# Fitting a minibinder to ribosomal protein uL18

How does a small protein grip a surface where positive charges sit right beside nonpolar side chains? Charged groups need water or a partner, while hydrocarbon prefers to be covered. That was the problem posed by our target, the bacterial large ribosomal subunit protein uL18.

Target sequence: MRKQERKTMQARGRRVARVRAKVKGTEQRPRLTVARSLRHISAQLIDDAAGKTLVSASDRDVKAAKGAKPAEVAREVGKEIAKRAIEKNIQYAVFDRRDKKYHGRVKAVADGAREGGLIF

Starting binder, 72 residues: MSREELIEYVKDDYEDMVNEGYTAQDFIELILEEGGHTAEDYEVVYEALRLAGKPEEAEIFWELAQEILAAQ

Predicted complex (target, then binder):
Amino acid sequence: MRKQERKTMQARGRRVARVRAKVKGTEQRPRLTVARSLRHISAQLIDDAAGKTLVSASDRDVKAAKGAKPAEVAREVGKEIAKRAIEKNIQYAVFDRRDKKYHGRVKAVADGAREGGLIF
Amino acid sequence: MSREELIEYVKDDYEDMVNEGYTAQDFIELILEEGGHTAEDYEVVYEALRLAGKPEEAEIFWELAQEILAAQ
Repeated sequence: MRKQERKTMQARGRRVARVRAKVKGTEQRPRLTVARSLRHISAQLIDDAAGKTLVSASDRDVKAAKGAKPAEVAREVGKEIAKRAIEKNIQYAVFDRRDKKYHGRVKAVADGAREGGLIF
Repeated sequence: MSREELIEYVKDDYEDMVNEGYTAQDFIELILEEGGHTAEDYEVVYEALRLAGKPEEAEIFWELAQEILAAQ
């Protein structure tokens, strides 16, 4: 891929993210957000009205088997954030799919959170 | 995680995305949107895509890694 095509793709990605409508979380229905990098995945439940993270979990917080696949690790992160949320009497969330594509590890976090009892 | 383990991890991540109906181009855009990668990170993605049978699509990541190394 040529250098100019590469730069155009990078600029396009930034523009798409900019124009999406934002979902807002509250204390009783916080916003579930997923952050991924090449090596790691984490999730937060955010109260946007207060500007505050109520609950978080990351792949560092879970014990996955050695060689576990990305989706398996992400599912465990989802179960963990749901567990921590329920311990704080948080059962409902709003999941904002428009900030990130709903696929792979991001989908697996959501699946694990639902399995762990979080409703969204 | 060793380099070899990370390559396989990234390959598995890519293959999960494809199994959900996304393309190699969708994966490229995802990695580029994340930003903040080192030259080694891009080399890992390059190797992962090559192992997944996408050597032409992988070339952008080799080029990005070389661009970063040349700037140092």

Every structure and every effect on binding here came from computation, not from measurement.

At the start, the binder's Asp13 formed salt bridges with the target's Arg36 and Arg105, and binder Glu34 also paired with Arg36. Other binder side chains lay against the target's helical Pro70 and its loops carrying Leu38 and His103. Each variant was made by mutating the running best binder and was compared with it.

## Leu6Phe and Tyr9Trp

Leu6Phe and Tyr9Trp, both in helix 1, together outperformed the starting design in silico. Leucine had touched the target's Arg39; phenylalanine reached Leu38 too. Tyrosine had rested on target Pro70; tryptophan added Lys69, Val73 and a hydrogen bond to the Leu38 backbone. Binder His37 also met target Leu38. Larger rings plausibly covered more surface, though this variant could not divide the credit. Both mutations were carried forward.

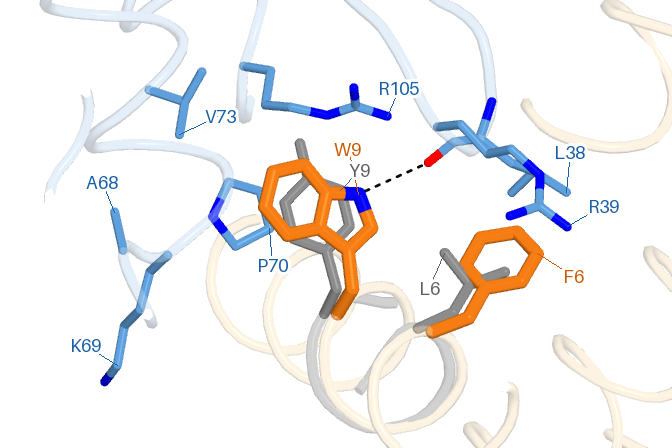
Leu6Phe and Tyr9Trp, with old side chains gray and new ones orange, among blue target residues including Leu38, Arg39, Lys69, Pro70 and Val73. Here and below, any dashes link polar atoms that lie close in one sampled model; the description keeps to bonds found in a majority of the models.

## Phe6Trp

Enlarging the ring again with Phe6Trp was computed to be strongly unfavorable. Phenylalanine had sat against the target's Leu38 and Arg39, but this variant could not be placed reliably on the target. Excess bulk was therefore only a guess at the cause. Phe6 stayed.

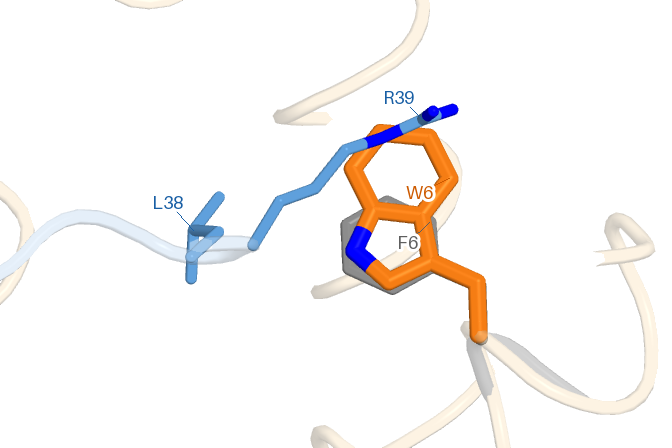
Phe6Trp beside target Leu38 and Arg39.

## Val10Met and Glu67Trp

Val10Met in helix 1, with Glu67Trp in helix 4, underperformed in silico. Methionine pressed on target Leu38, which valine had only grazed, and binder Asp12 gained contact with target Lys69. Tryptophan lost glutamate's faint contact with the target's Lys3 and Arg6. Either mutation might have been responsible, and neither was kept.

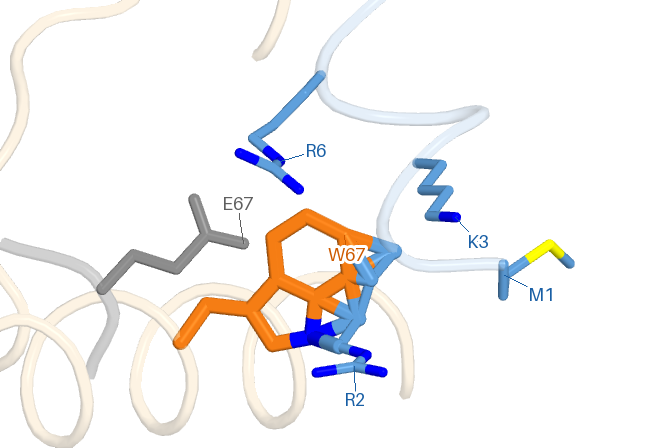
Glu67Trp with target Met1, Arg2, Lys3 and Arg6.

## Glu15Leu and Phe27Tyr

The pairing of Glu15Leu in helix 1 and Phe27Tyr in helix 2 was computed to be favorable, and became the running best. Position 15 had no persistent target contact before or after. Tyrosine, unlike phenylalanine, brushed the target's Arg36 and Leu38, while binder Asp13 lost its packing against target Arg105. These small shifts did not explain the gain.

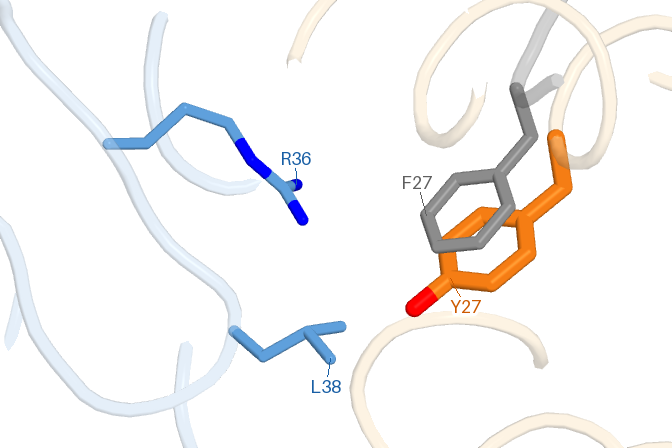
Phe27Tyr near target Arg36 and Leu38.

## Asp41Glu

In helix 3, Asp41Glu outperformed the running best in silico and was adopted. Both acids lay against the target's Leu38. Glutamate carries the same charge on a chain one methylene longer, which perhaps let it meet the leucine while leaving its carboxylate in water.

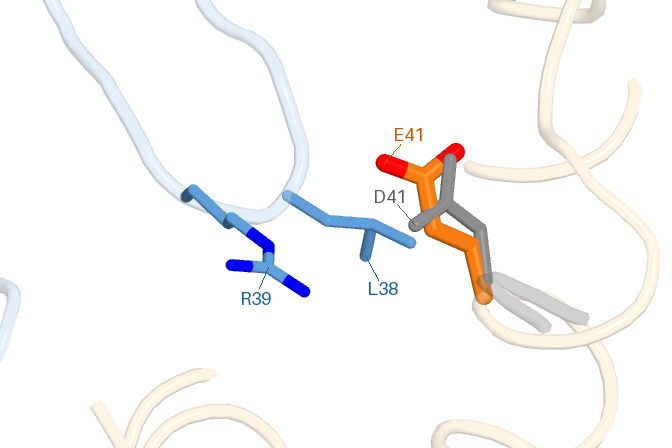
Asp41Glu beside target Leu38 and Arg39.

## Trp9Tyr

The reversion Trp9Tyr was computed to be unfavorable. Tyrosine kept the target's Pro70 and touched Arg39, but gave up Lys69, Val73 and the hydrogen bond to the Leu38 backbone. With binder Phe6 unchanged, this isolated a benefit of tryptophan, probably from its broad ring and hydrogen-bonding NH. Trp9 remained.

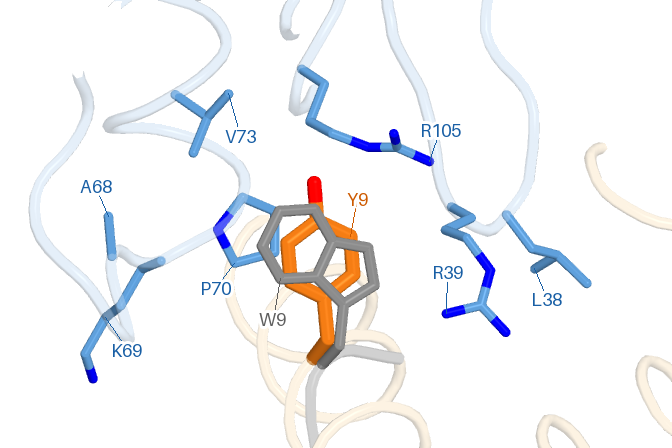
Trp9Tyr among target residues including Leu38, Arg39, Lys69, Pro70 and Val73.

## Glu34Asp

Shortening an acid in helix 2 with Glu34Asp underperformed in silico and was dropped. Glutamate had both lain along the target's Arg36 and paired with its charge; aspartate kept only the salt bridge. Binder Asp13 also lost its bridge to that arginine, though it gained packing on target Arg105. Reach apparently mattered as well as charge.

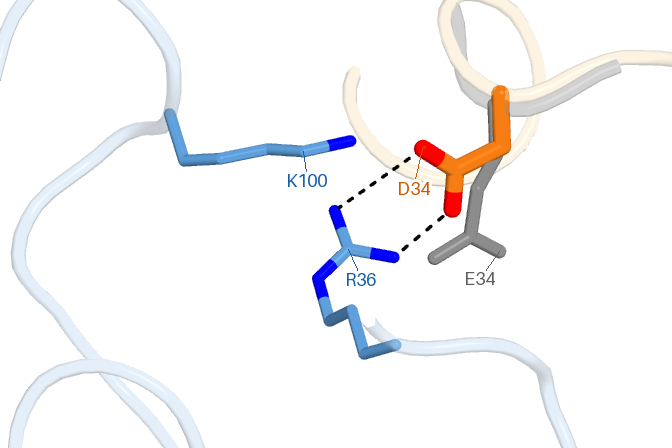
Glu34Asp with target Arg36 and Lys100, the old binder laid onto the new pose.

## Val10Met

On its own, Val10Met was computed to be highly unfavorable. Methionine again made fuller contact with target Leu38, but binder Leu30 came away from target Arg36. The longer chain may have displaced its neighbors, so added contact need not mean better fit. Why the penalty had been smaller alongside Glu67Trp was unclear. Valine was retained.

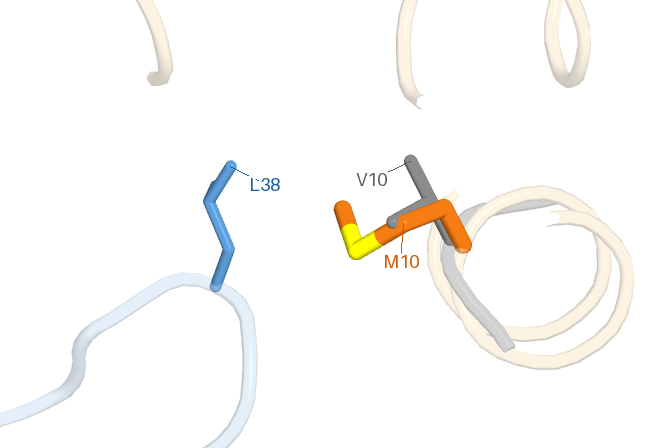
Val10Met next to target Leu38.

## Phe6Gln and Glu20Ser

Phe6Gln and Glu20Ser, both in helix 1, underperformed by a wide margin in silico. Glutamine kept target Arg39 but lost Leu38. Serine, presumably too short, lost glutamate's contact with target His103 and its hydrogen bond to the Gly104 backbone. New salt bridges, from binder Glu33 to target Lys101 and binder Glu41 to target Arg39, did not compensate. Both mutations were discarded.

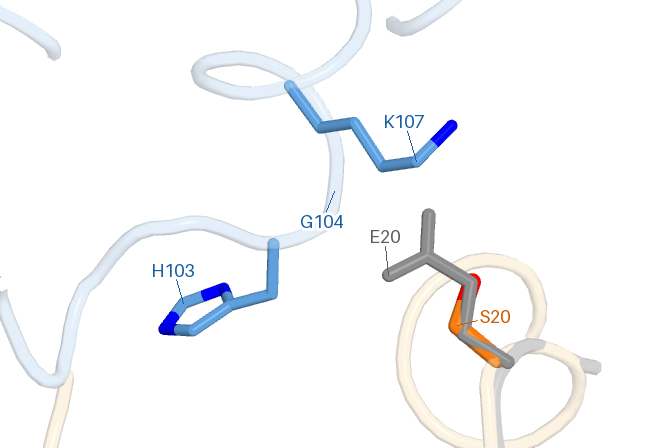
Glu20Ser with target His103, Gly104 and Lys107.

## Glu41Phe

Glu41Phe was computed to be very unfavorable and was not kept. Because glutamate had touched the target's Leu38, a nonpolar ring might have seemed a natural partner. Yet no dependable bound arrangement emerged, leaving no new contacts to interpret.

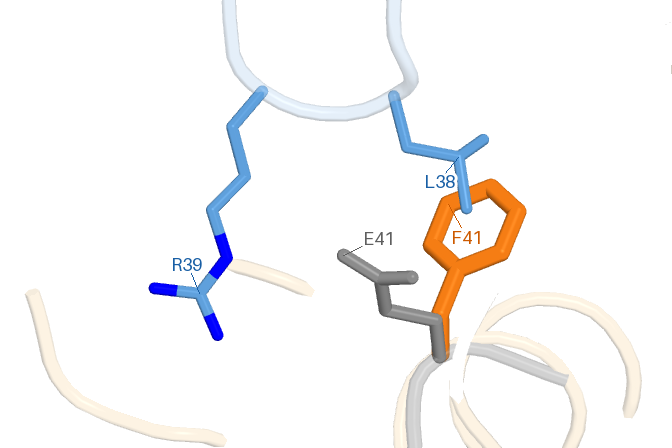
Glu41Phe near target Leu38 and Arg39, the variant laid onto the earlier design's pose.

## Leu30Pro

Leu30Pro, within helix 2, underperformed severely in silico. Leucine had spanned the target's Arg36, Lys101 and His103; proline merely skimmed Arg36 and His103. Binder Asp13 lost its bridge to target Arg36, and binder Glu20 its hydrogen bond to target Gly104, despite new packing elsewhere. Proline lacks a backbone NH and may have distorted the helix. Leucine stayed.

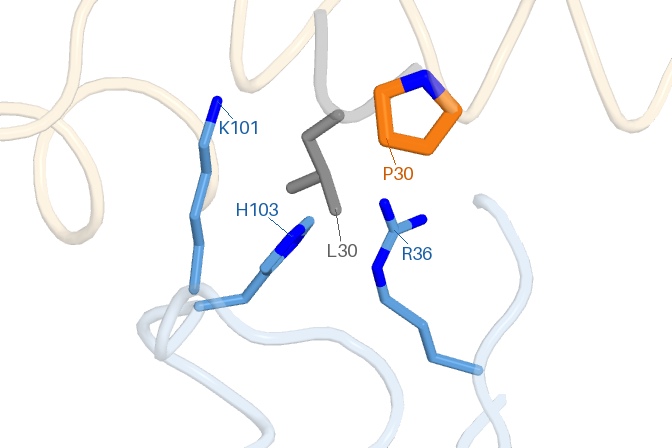
Leu30Pro facing target Arg36, Lys101 and His103.

## Glu20Asp and His37Leu

Glu20Asp, combined with the loop mutation His37Leu, was computed to be unfavorable. Aspartate preserved the hydrogen bond to target Gly104 but no longer lay against His103. Leucine touched target Leu38 as histidine had, and binder Glu34 gained contacts with target Ser37 and Leu38, including a backbone hydrogen bond. The shorter acid was a plausible but unisolated cause, and the pair was set aside.

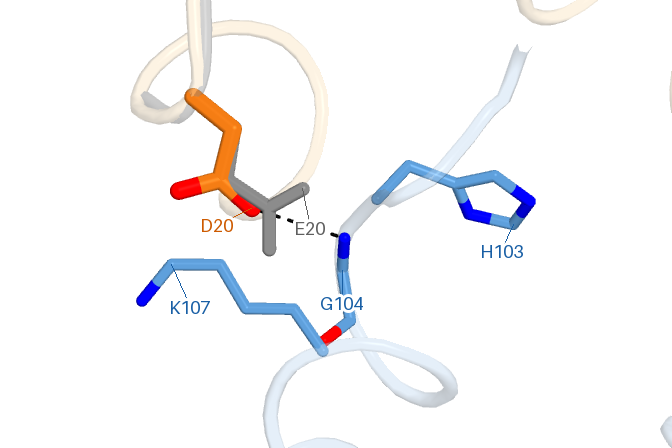
Glu20Asp with target His103, Gly104 and Lys107, the old binder laid onto the new pose.

## Met17Phe and Glu34Asp

Met17Phe in helix 1, together with Glu34Asp, greatly underperformed in silico. Phenylalanine, like methionine, contacted target His103. Target Arg36 again lost its packing with binder position 34 and its bridge to binder Asp13. The drop exceeded that for Glu34Asp alone, suggesting that the rigid ring added a cost. Neither mutation went forward.

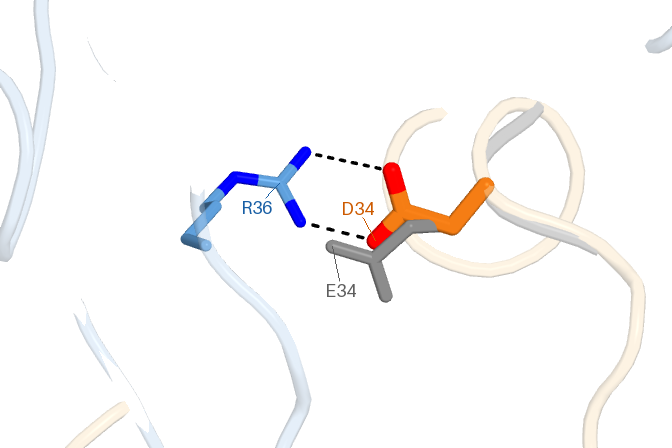
Glu34Asp beside target Arg36, the old binder laid onto the new pose.

## Glu41Val

Glu41Val was computed to be strongly unfavorable, so glutamate stayed against target Leu38. As with phenylalanine, the modelled placement was too uncertain to read. Large and small nonpolar residues had now both fared poorly, hinting that this position preferred an acid, perhaps because target Arg39 lay nearby.

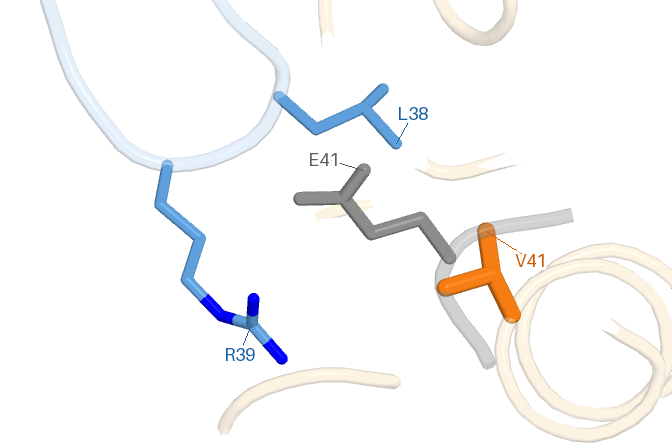
Glu41Val with target Leu38 and Arg39.

## Phe6Trp and Glu34Asp

Combining Phe6Trp with Glu34Asp underperformed heavily in silico. Tryptophan kept target Arg39 but traded packing on Leu38 for a hydrogen bond to its backbone. Aspartate bridged to target Arg36 and Lys101, yet binder Asp13 lost its Arg36 bridge and binder Trp9 slipped from target Lys69. The new polar contacts apparently could not repay those losses, and the running best stood.

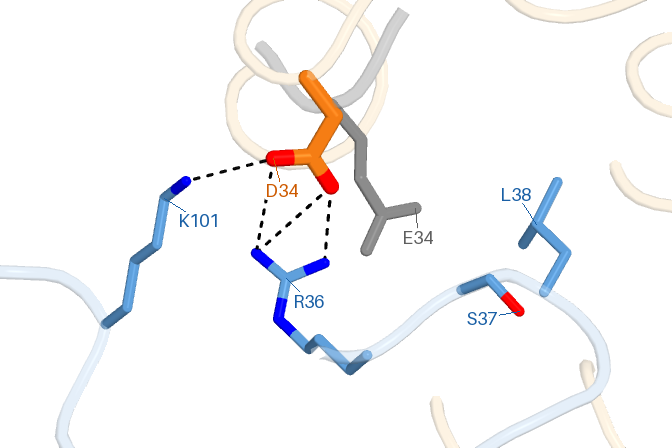
Glu34Asp among target Arg36, Ser37, Leu38 and Lys101.

## Glu20Trp

Glu20Trp was computed to be highly unfavorable and was rejected. The ring settled against target Lys107, abandoning His103 and the Gly104 backbone. An indole cannot accept a hydrogen bond as a carboxylate does, which probably contributed.

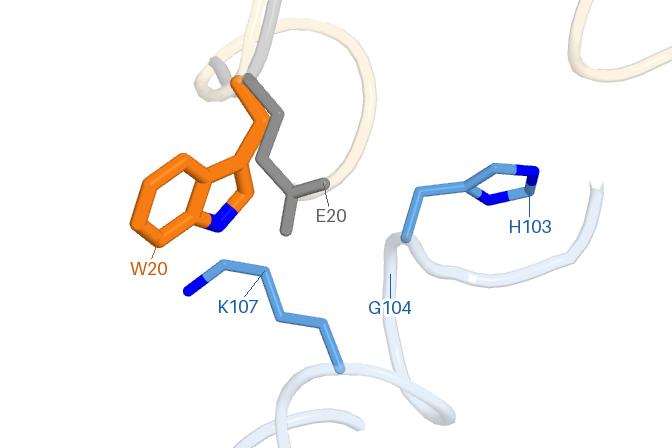
Glu20Trp near target His103, Gly104 and Lys107.

## Asp16Gln

Asp16Gln, in helix 1, outperformed the running best in silico and was carried forward. Aspartate had made only glancing contact with the target's Ala71 and Gly104, whereas glutamine rested against Ala71. A longer, neutral side chain was probably easier to place beside that methyl group.

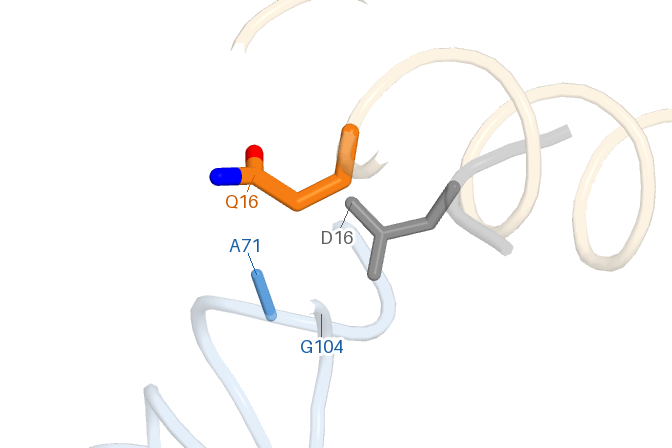
Asp16Gln with target Ala71 and Gly104.

## Met17His

Met17His underperformed sharply in silico. Histidine kept methionine's contact with target His103, hydrogen-bonded to it and reached Gly104, but binder Leu30 lost its hold on His103. The new bond may not have paid for burying a polar ring and displacing a nonpolar neighbor. Methionine was retained.

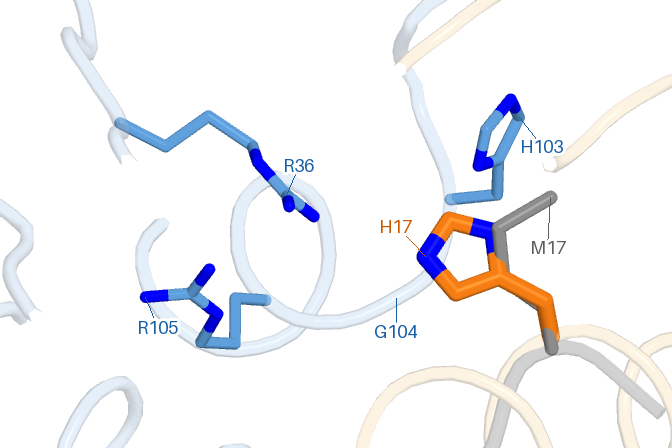
Met17His among target Arg36, His103, Gly104 and Arg105.

## What this target wanted

The overall best was the Asp16Gln variant, which also carried Leu6Phe, Tyr9Trp, Glu15Leu, Phe27Tyr and Asp41Glu. It far outperformed the start in silico, with a confidently predicted interface.

Final sequence: MSREEFIEWVKDDYLQMVNEGYTAQDYIELILEEGGHTAEEYEVVYEALRLAGKPEEAEIFWELAQEILAAQ

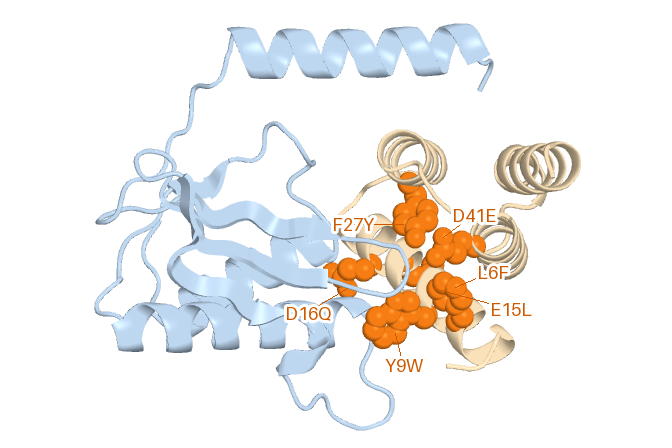
The final complex, with the target pale blue, the binder pale orange and side chains that differ from the start as orange spheres.

Around the target's Leu38 and Pro70, the predictions favored a binder with tryptophan at 9, phenylalanine at 6, compact valine at 10 and glutamate at 41, plus neutral glutamine at 16 against target Ala71. For the target's arginines, they favored acids: binder Asp13 bridging to Arg36 and Arg105, and the full length of glutamate at 34. Around target His103, they favored flexible methionine at binder position 17, leucine at 30, and glutamate at 20, long enough to lie on the ring while bonding to the Gly104 backbone.

They disfavored shortening those glutamates, nonpolar residues at 41, extra bulk at 6, 10 or 20, histidine at 17 and proline at 30. Above all, they favored preserving the existing network, since a new hydrogen bond or salt bridge repeatedly failed to make up for contacts lost elsewhere.